An arginine on one of the target's helices is the landmark of this site, with leucine, isoleucine and phenylalanine side chains of the starting binder gathered against it. The target is a flavin reductase like domain-containing protein from Rhodobacterales, and the design is a 63-residue minibinder. All structures and binding effects described here are computed predictions rather than measurements.

Target sequence: MSEQDQRALRDAFGRFATGVTVVTTREASGAPRGFTANSFSSVSLNPPLVLICIGNNAHSAPAFRAAPHFAINILTAAQQQTARLFASHSDEKFALTDWTSGAHDVPLLPGALATLVCAQHKLVEAGDHVILIGEVLQTDISDGPALGYHRGKFIEIPR

Starting binder: VKLTDIFTADEISRALRILAARRRGGGGDDIDVDDYNKYYTDEELFQALQEAGSVDFYYFPNV

Computed backbone of the complex, before any changes:
């Protein structure tokens, strides 16, 4: 597939507006890890399943493949710079943002619109990504405008 | 938190060279990384950082 074809495919995907998440976990060492993703989907209510897609070449992918638990932090519009931070390769992600330990010692981001603490349920290899399916163990929700992503731009989604 | 807090000077410099190469008559720009906002928005710089390979977040689901 040419670079022009890939660009056209990404442009088509971009017509589908999404929310934005930061997905967090701990390495076996105890070090917190996280990455920004817009590939979240609800999957099932019973059992309660969700998914996120992770690029095979993402720097945090090995941590999430190995992790028994992770959290999905659904972002508010006020957390746009948090989204940029967790999309970067910075070694300072958790030093530059507020975070706490939640259930199963997973990192959580205060001020998120919602947090989902998950157990890893299944990994599905899918081309240049892996689909991480989680079983939701605990939820917390708050109120506020959501952070969106549409056609390559962060947007605010009113409450 | 500013993009200069998030990305290294080298990462920002590479992104600025991509942006400069796209401008008509913008050859050889040596924009100070601390002054990028005189020329480009955070959105423009972030997209160039992604093109330069400095960002793991990619548009759905192709990162």
């Amino acid at each position: 597939m040419s670079e022009q074809d890939q660009r056209a495919l990404r442009d088509a995907f971009g017509r589908f507006a999404t929310g934005v998440t930061v997905v967090t976990t701990r390495e076996a060492s105890g070090a917190p890890r996280g990455f920004t993703a817009n590939s979240f989907s609800s999957v099932s209510l019973n059992p309660p399943l969700v998914l996120i897609c992770i690029g095979n070449n993402a720097h945090s992918a090995p941590a999430f493949r190995a992790a028994p638990h992770f959290a999905i932090n659904i972002l508010t519009a006020a957390q746009q710079q948090t989204a940029r931070l967790f999309a970067s390769h910075s070694d300072e992600k958790f030093a530059l943002t507020d975070w706490t330990s939640g259930a199963h010692d997973v990192p959580l981001l205060p001020g998120a619109l919602a947090t989902l603490v998950c157990a890893q349920h299944k990994l599905v290899e899918a081309g240049d990504h892996v689909i991480l399916i989680g079983e939701v163990l605990q939820t917390d929700i708050s109120d506020g405008p959501a952070l969106g992503y549409h056609r390559g731009k962060f947007i605010e989604i009113p409450r | 938190v500013k993009l200069t807090d998030i990305f290294t000077a080298d990462e920002i410099s590479r992104a600025l060279r991509i942006l400069a190469a796209r401008r008509r008559g913008g050859g050889g720009d040596d924009i100070d990384v601390d002054d990028y906002n005189k020329y480009y928005t955070d959105e423009e710089l972030f997209q160039a950082l992604q093109e330069a390979g400095s960002v793991d977040f990619y548009y759905f689901p192709n990162v």

Each step makes swaps in the incumbent, the best binder so far, and is compared with it.

## Step 1

With p.Val55Met + p.Pro61Tyr, the design is predicted to bind more weakly. Binder loop residue Met55 rests on target Ala87 as valine did, while Tyr61 exchanges proline's faint contact with target Phe13 for packing on target Arg10. These contacts do not explain the decline, and the starting design stays.

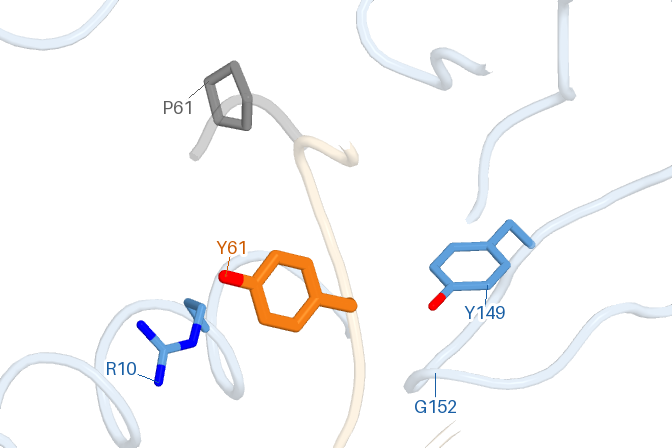
The p.Pro61Tyr swap near target Arg10, Tyr149 and Gly152, with the old binder overlaid on the new pose (old side chain gray, new orange, target residues blue). Here and below, any dashes link polar atoms that lie close in one sampled model; a bond that most other predictions lack is treated as absent in the text.

## Step 2

The p.Asp56Asn + p.Phe60Val variant is predicted to bind more weakly and is dropped. In the binder loop, Asn56 keeps the hydrogen bonds to target Ala87 and His89 but leaves target Ala58. Val60 only grazes target Phe13, where phenylalanine packed. Losing either the charge or the ring could be responsible.

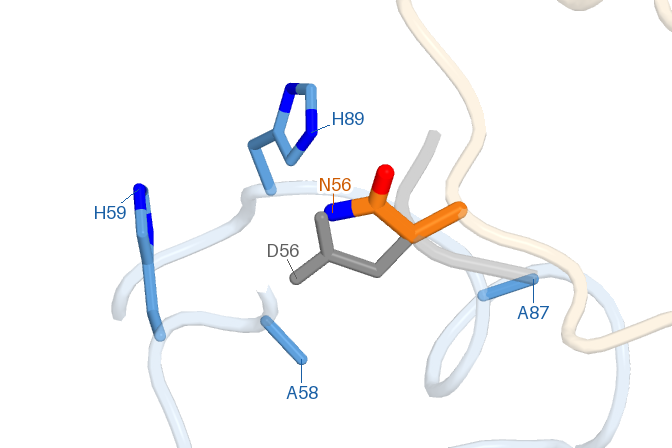
The p.Asp56Asn swap with target Ala58, His59, Ala87 and His89.

## Step 3

For p.Asp56Ala + p.Tyr59Leu, weaker binding is predicted, so neither is kept. Binder Ala56 retains the backbone hydrogen bond to target Ala87 but loses target Ala58 and His89. Binder Leu59, replacing a loosely engaged tyrosine, settles against target Ser39, Cys53 and His129, and binder Tyr58 gains target Ala58. The added packing may not repay the lost hydrogen bond to the histidine.

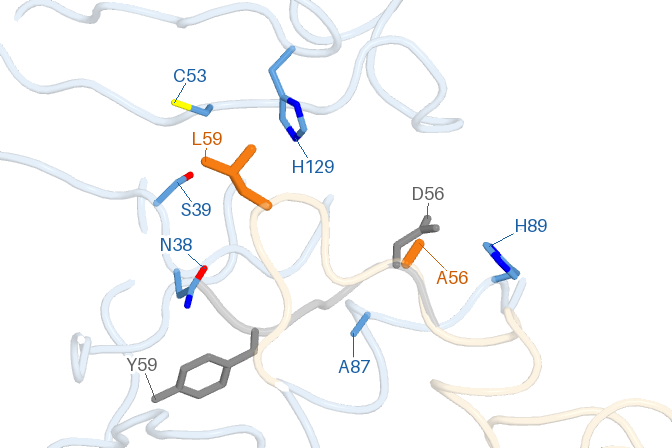
The p.Asp56Ala + p.Tyr59Leu swaps near target Ser39, Cys53, His89 and His129, with the old binder overlaid on the new pose.

## Step 4

The design carrying p.Phe7Ser + p.Phe57Val is predicted to bind far more weakly and is discarded. In the incumbent's loops, Phe7 lies against target Ser88, and Phe57 against target Thr36, Ala37, Asn38 and Tyr149. The variant cannot be placed reliably, plausibly because small side chains cannot fill the space these rings occupied.

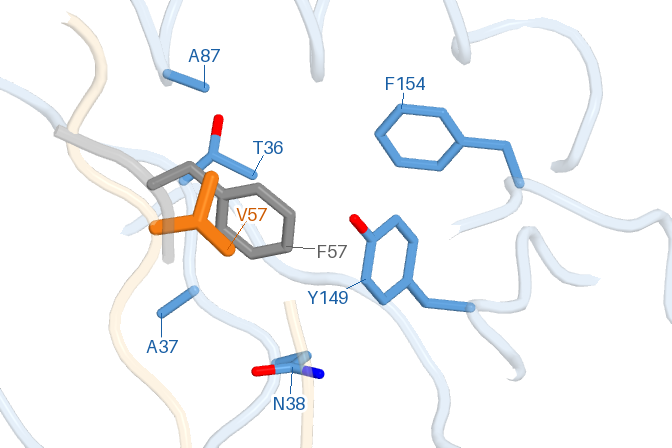
The p.Phe57Val swap among target Thr36, Ala37, Asn38 and Tyr149.

## Step 5

After p.Phe46Leu + p.Pro61Leu, predicted binding is much weaker, and the incumbent stands. Phe46, on the binder's second helix, originally leans on target Arg84, while binder Pro61 skims target Phe13. No dependable arrangement emerges for the variant. An aromatic face may suit the arginine better than leucine does, though neither swap is isolated.

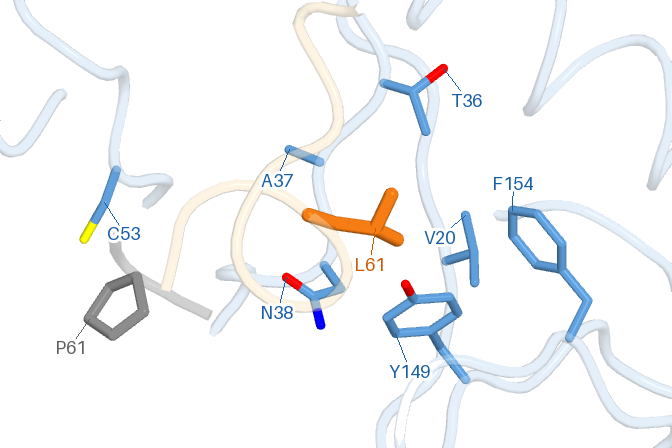
The p.Pro61Leu swap, with the variant overlaid on the earlier pose and target Thr36, Asn38, Tyr149 and Phe154 drawn.

## Step 6

With p.Val1Met + p.Val63Gln, the design is predicted to bind more tightly and becomes the incumbent. Binder Met1 preserves the backbone hydrogen bond to target Gln81 and adds packing on target Gln81 and Leu85, probably through its longer reach. Binder Asp42 also gains a hydrogen bond to that glutamine. At the binder's other end, Gln63 brushes target Asp11, where valine had no stable partner.

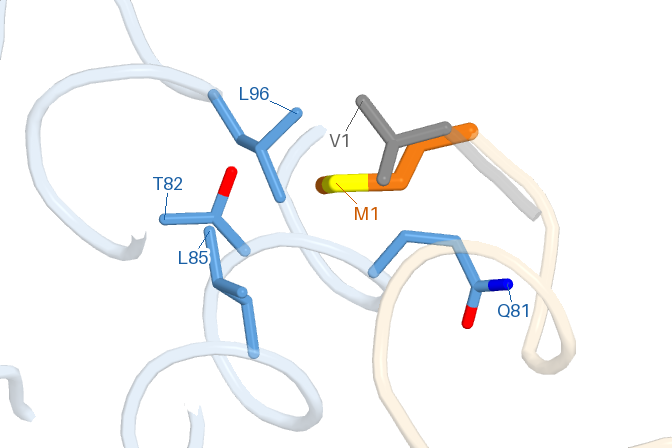
The p.Val1Met swap beside target Gln81, Thr82, Leu85 and Leu96.

## Step 7

The p.Ile6Phe + p.Val55Glu variant is predicted to bind far more weakly and is set aside. In the incumbent's loops, Ile6 nestles against target Arg84 and Leu85, and Val55 against target Ala87. The variant's placement is uncertain. A ring might crowd the first patch, or a carboxylate might be poorly accommodated at the second.

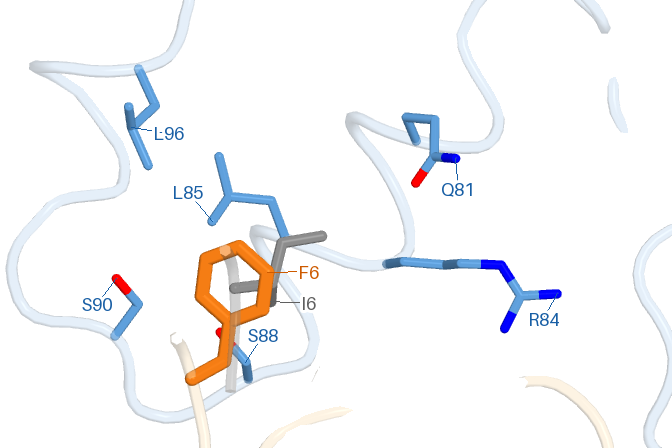
The p.Ile6Phe swap with target Gln81, Arg84, Leu85 and Ser88.

## Step 8

Combining p.Glu11Met + p.Gly53Ile greatly weakens predicted binding, and both are dropped. Binder Glu11, in the first helix, and Gly53, in a loop, make only glancing contact with target His89, which does little to explain why the variant lacks a reliable pose. The loop may need a backbone shape that glycine permits and isoleucine resists.

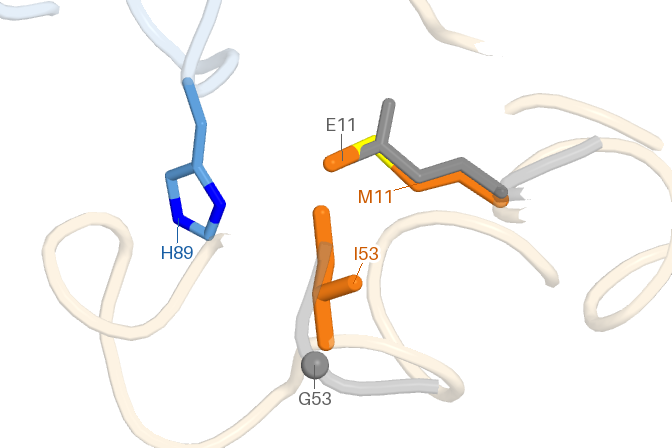
The p.Glu11Met + p.Gly53Ile swaps and target His89, with the variant overlaid on the earlier pose.

## Step 9

With p.Glu43Lys + p.Phe46Tyr, the binder is predicted to bind far more weakly, leaving the incumbent in place. Beforehand, binder Glu43 lies along target Lys153, and binder Phe46 meets target Arg84, Ala87 and Phe154. The new contacts cannot be assigned. Lysine may be repelled by this basic patch, and tyrosine's hydroxyl may lack room or a partner.

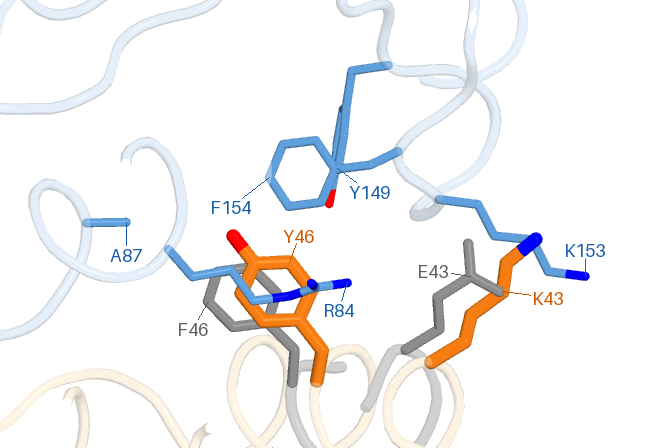
The p.Glu43Lys + p.Phe46Tyr swaps near target Arg84, Lys153 and Phe154, with the variant overlaid on the earlier pose.

## Step 10

The pair p.Met1Val + p.Pro61Leu gives weaker predicted binding and is not retained. Binder Val1 keeps its backbone hydrogen bond but gives up packing on target Gln81 and Leu85, and binder Asp42 loses its bond to that glutamine. Binder Leu61 reaches target Arg151, a firmer contact than proline's light touches, but apparently too little to compensate.

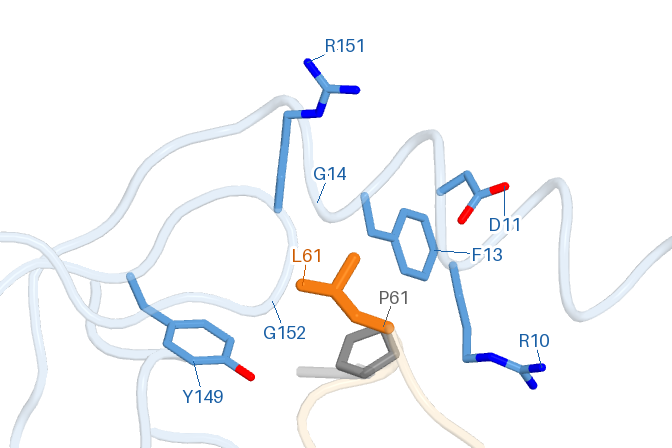
The p.Pro61Leu swap near target Arg10, Tyr149, Arg151 and Gly152.

## Step 11

The p.Ile6Tyr + p.Glu11Leu design is predicted to bind far more weakly and is discarded. It replaces the isoleucine seated on target Arg84 and Leu85 and the glutamate at the edge of target His89, and yields no trustworthy pose. Poor fit of a ring at binder position 6 would agree with step 7, although losing Glu11 would equally agree with step 8.

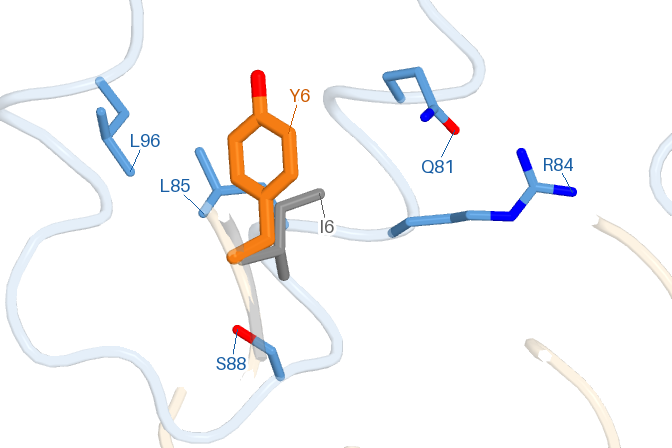
The p.Ile6Tyr swap near target Arg84, Leu85 and Ser88, with the variant overlaid on the earlier pose.

## Step 12

Given p.Asp56Arg + p.Gln63Met, the design is predicted to bind more weakly, and the incumbent stays. Binder Arg56 holds the backbone bond to target Ala87 and still rests on target His89, but no longer hydrogen-bonds to it. Binder position 63 remains marginal, moving from target Asp11 toward Arg10 and Tyr149.

Nearby, binder Phe57 loses target Ala37 and Asn38, binder Tyr58 trades target Cys53 for Ala58, and binder Tyr59 gains target Asn38. The long, positive side chain may be unsettling the loop.

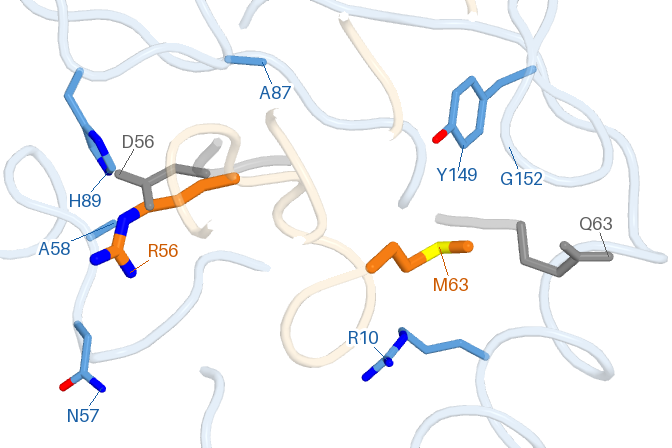
The p.Asp56Arg + p.Gln63Met swaps with target Arg10, Ala87, His89 and Tyr149.

## Step 13

For p.Ile6Lys + p.Tyr59Phe, much weaker binding is predicted, and neither carries forward. Lysine introduces a positive charge where isoleucine met target Arg84 and Leu85. Phenylalanine removes the hydroxyl from a residue only lightly touching target Phe13 and Asn38. With the variant's pose unresolved, repulsion by the arginine is plausible but unproven.

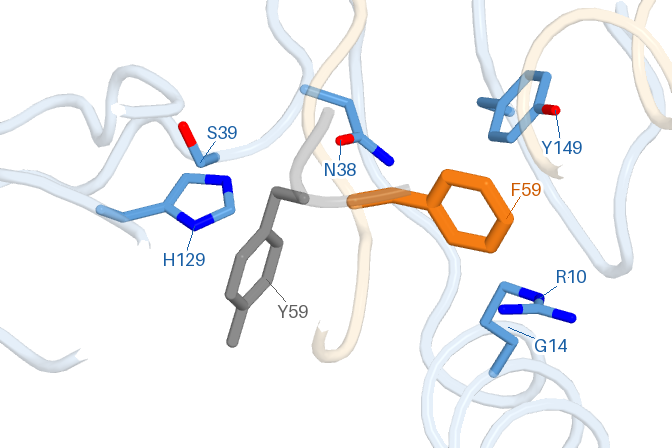
The p.Tyr59Phe swap with target Arg10, Asn38, Ser39 and Tyr149.

## Step 14

The p.Asn37Asp + p.Glu43Asp variant is predicted to bind more tightly and takes over as incumbent. Binder Asp43 stays against target Lys153 and adds a salt bridge to target Arg84, suggesting that the shorter side chain positions its charge better. Binder loop position 37 has no lasting target contact before or after. The gain comes despite binder Met1 leaving target Leu85 and binder Tyr58 leaving target Cys53.

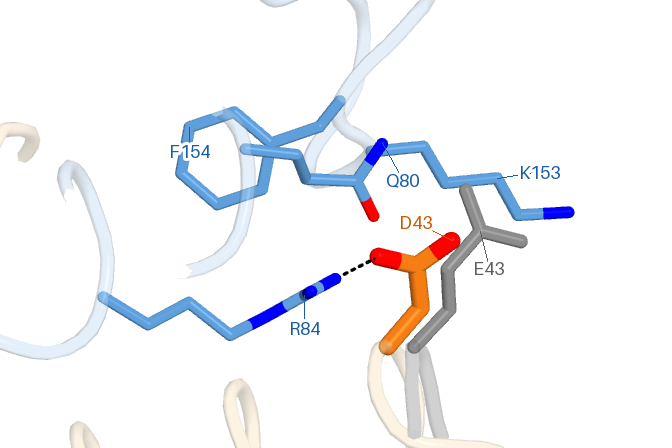
The p.Glu43Asp swap among target Gln80, Arg84, Lys153 and Phe154.

## Step 15

With p.Phe46Asn + p.Gln47Arg, the design is predicted to bind far more weakly and is dropped. In the incumbent's second helix, Phe46 covers target Arg84, Ala87 and Phe154, while Gln47 rests on target Gly152 and hydrogen-bonds to its backbone. The variant has no well-defined placement. Asparagine probably cannot replace the ring's packing, and arginine adds positive charge near a basic surface.

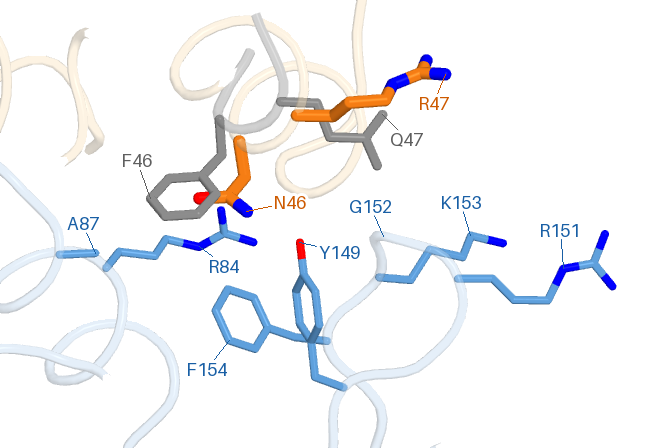
The p.Phe46Asn + p.Gln47Arg swaps with target Arg84, Ala87, Gly152 and Phe154.

## Step 16

The exchange p.Asp42Glu + p.Asp43Glu weakens predicted binding and is not kept. Binder Glu42 maintains the hydrogen bond to target Gln81 and gains a salt bridge to target Arg84, while binder Glu43 loses its own bridge and its packing on target Lys153. Binder Met1 regains target Leu85, but binder Phe46 and Phe60 lose target Ala87 and Arg10, respectively. The longer acids may seat the helix less well.

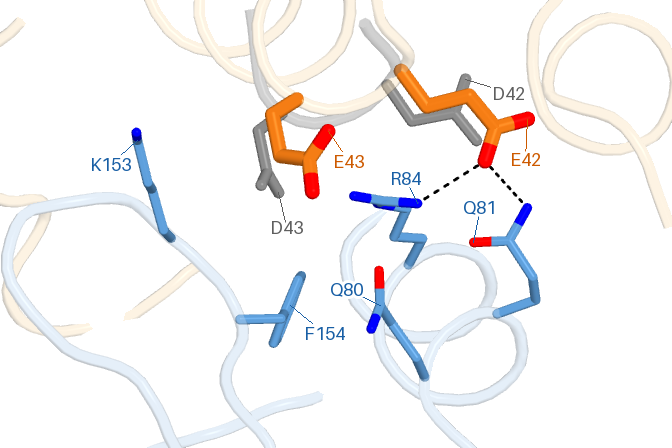
The p.Asp42Glu + p.Asp43Glu swaps with target Gln81, Arg84 and Lys153.

## Step 17

Carrying p.Asp43Asn + p.Asn62His, the design is predicted to bind more tightly and becomes the incumbent. Binder Asn43 replaces the salt bridge to target Arg84 with a hydrogen bond, keeps target Lys153, and bonds to the backbone of target Phe154. An amide can both donate and accept hydrogen bonds, which may suit this spot. Binder loop residue His62 loses asparagine's bond to target Arg10, while binder Leu3 gains packing on target Arg84.

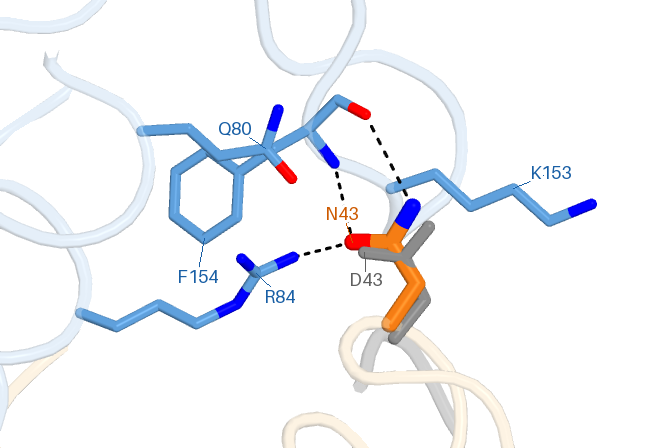
The p.Asp43Asn swap among target Gln80, Arg84, Lys153 and Phe154.

## Step 18

The p.Phe57Tyr + p.Tyr58Phe variant is predicted to bind more weakly and is set aside. Binder Tyr57 moves to target Gly55 and Ala58, and binder Phe58 takes its place against target Thr36, Ala87, Tyr149 and Phe154. Binder position 58 thereby loses packing on target Ala37, Ser39 and His129, along with its hydrogen bonds to the serine. The pocket appears to prefer a ring without a hydroxyl.

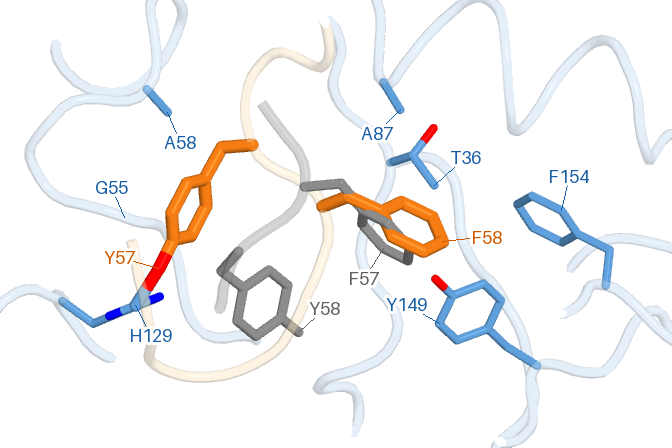
The p.Phe57Tyr + p.Tyr58Phe swaps with target Thr36, Gly55, Ala58, Tyr149 and Phe154.

## Final design

The best design overall comes from step 17 and differs from the start by p.Val1Met + p.Asn37Asp + p.Glu43Asn + p.Asn62His + p.Val63Gln. It is predicted to bind far more tightly than the starting binder, with a confidently modelled interface.

Final binder: MKLTDIFTADEISRALRILAARRRGGGGDDIDVDDYDKYYTDNELFQALQEAGSVDFYYFPHQ

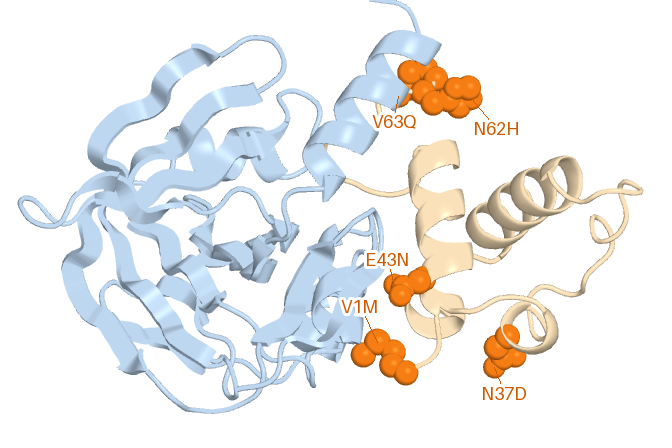
The whole final complex, with the target pale blue, the binder pale orange and side chains that differ from the start as orange spheres.

## What the target wants

The predictions favor a binder loop with Asp56 bonded to target Ala87 and His89, Phe57 in the pocket around target Thr36, Tyr149 and Phe154, and Tyr58 hydrogen-bonded to target Ser39. Binder Val55, Tyr59 and Phe60 supply flanking packing.

Around target Gln81, Arg84 and Leu85, they favor nonpolar binder side chains: Met1, Leu3, Ile6 and aromatic Phe46, with Phe7 on neighbouring target Ser88. The binder's second helix adds hydrogen bonds through Asp42, Gln47 and a short polar residue at position 43, where designs with asparagine fare best, followed by aspartate.

The predictions disfavor variants that shrink the binder's interface phenylalanines, put a ring or lysine at position 6, add positive charge at 43, 47 or 56, or replace Glu11, Gly53 or Pro61. Because every step pairs two swaps, these preferences for individual positions remain inferences.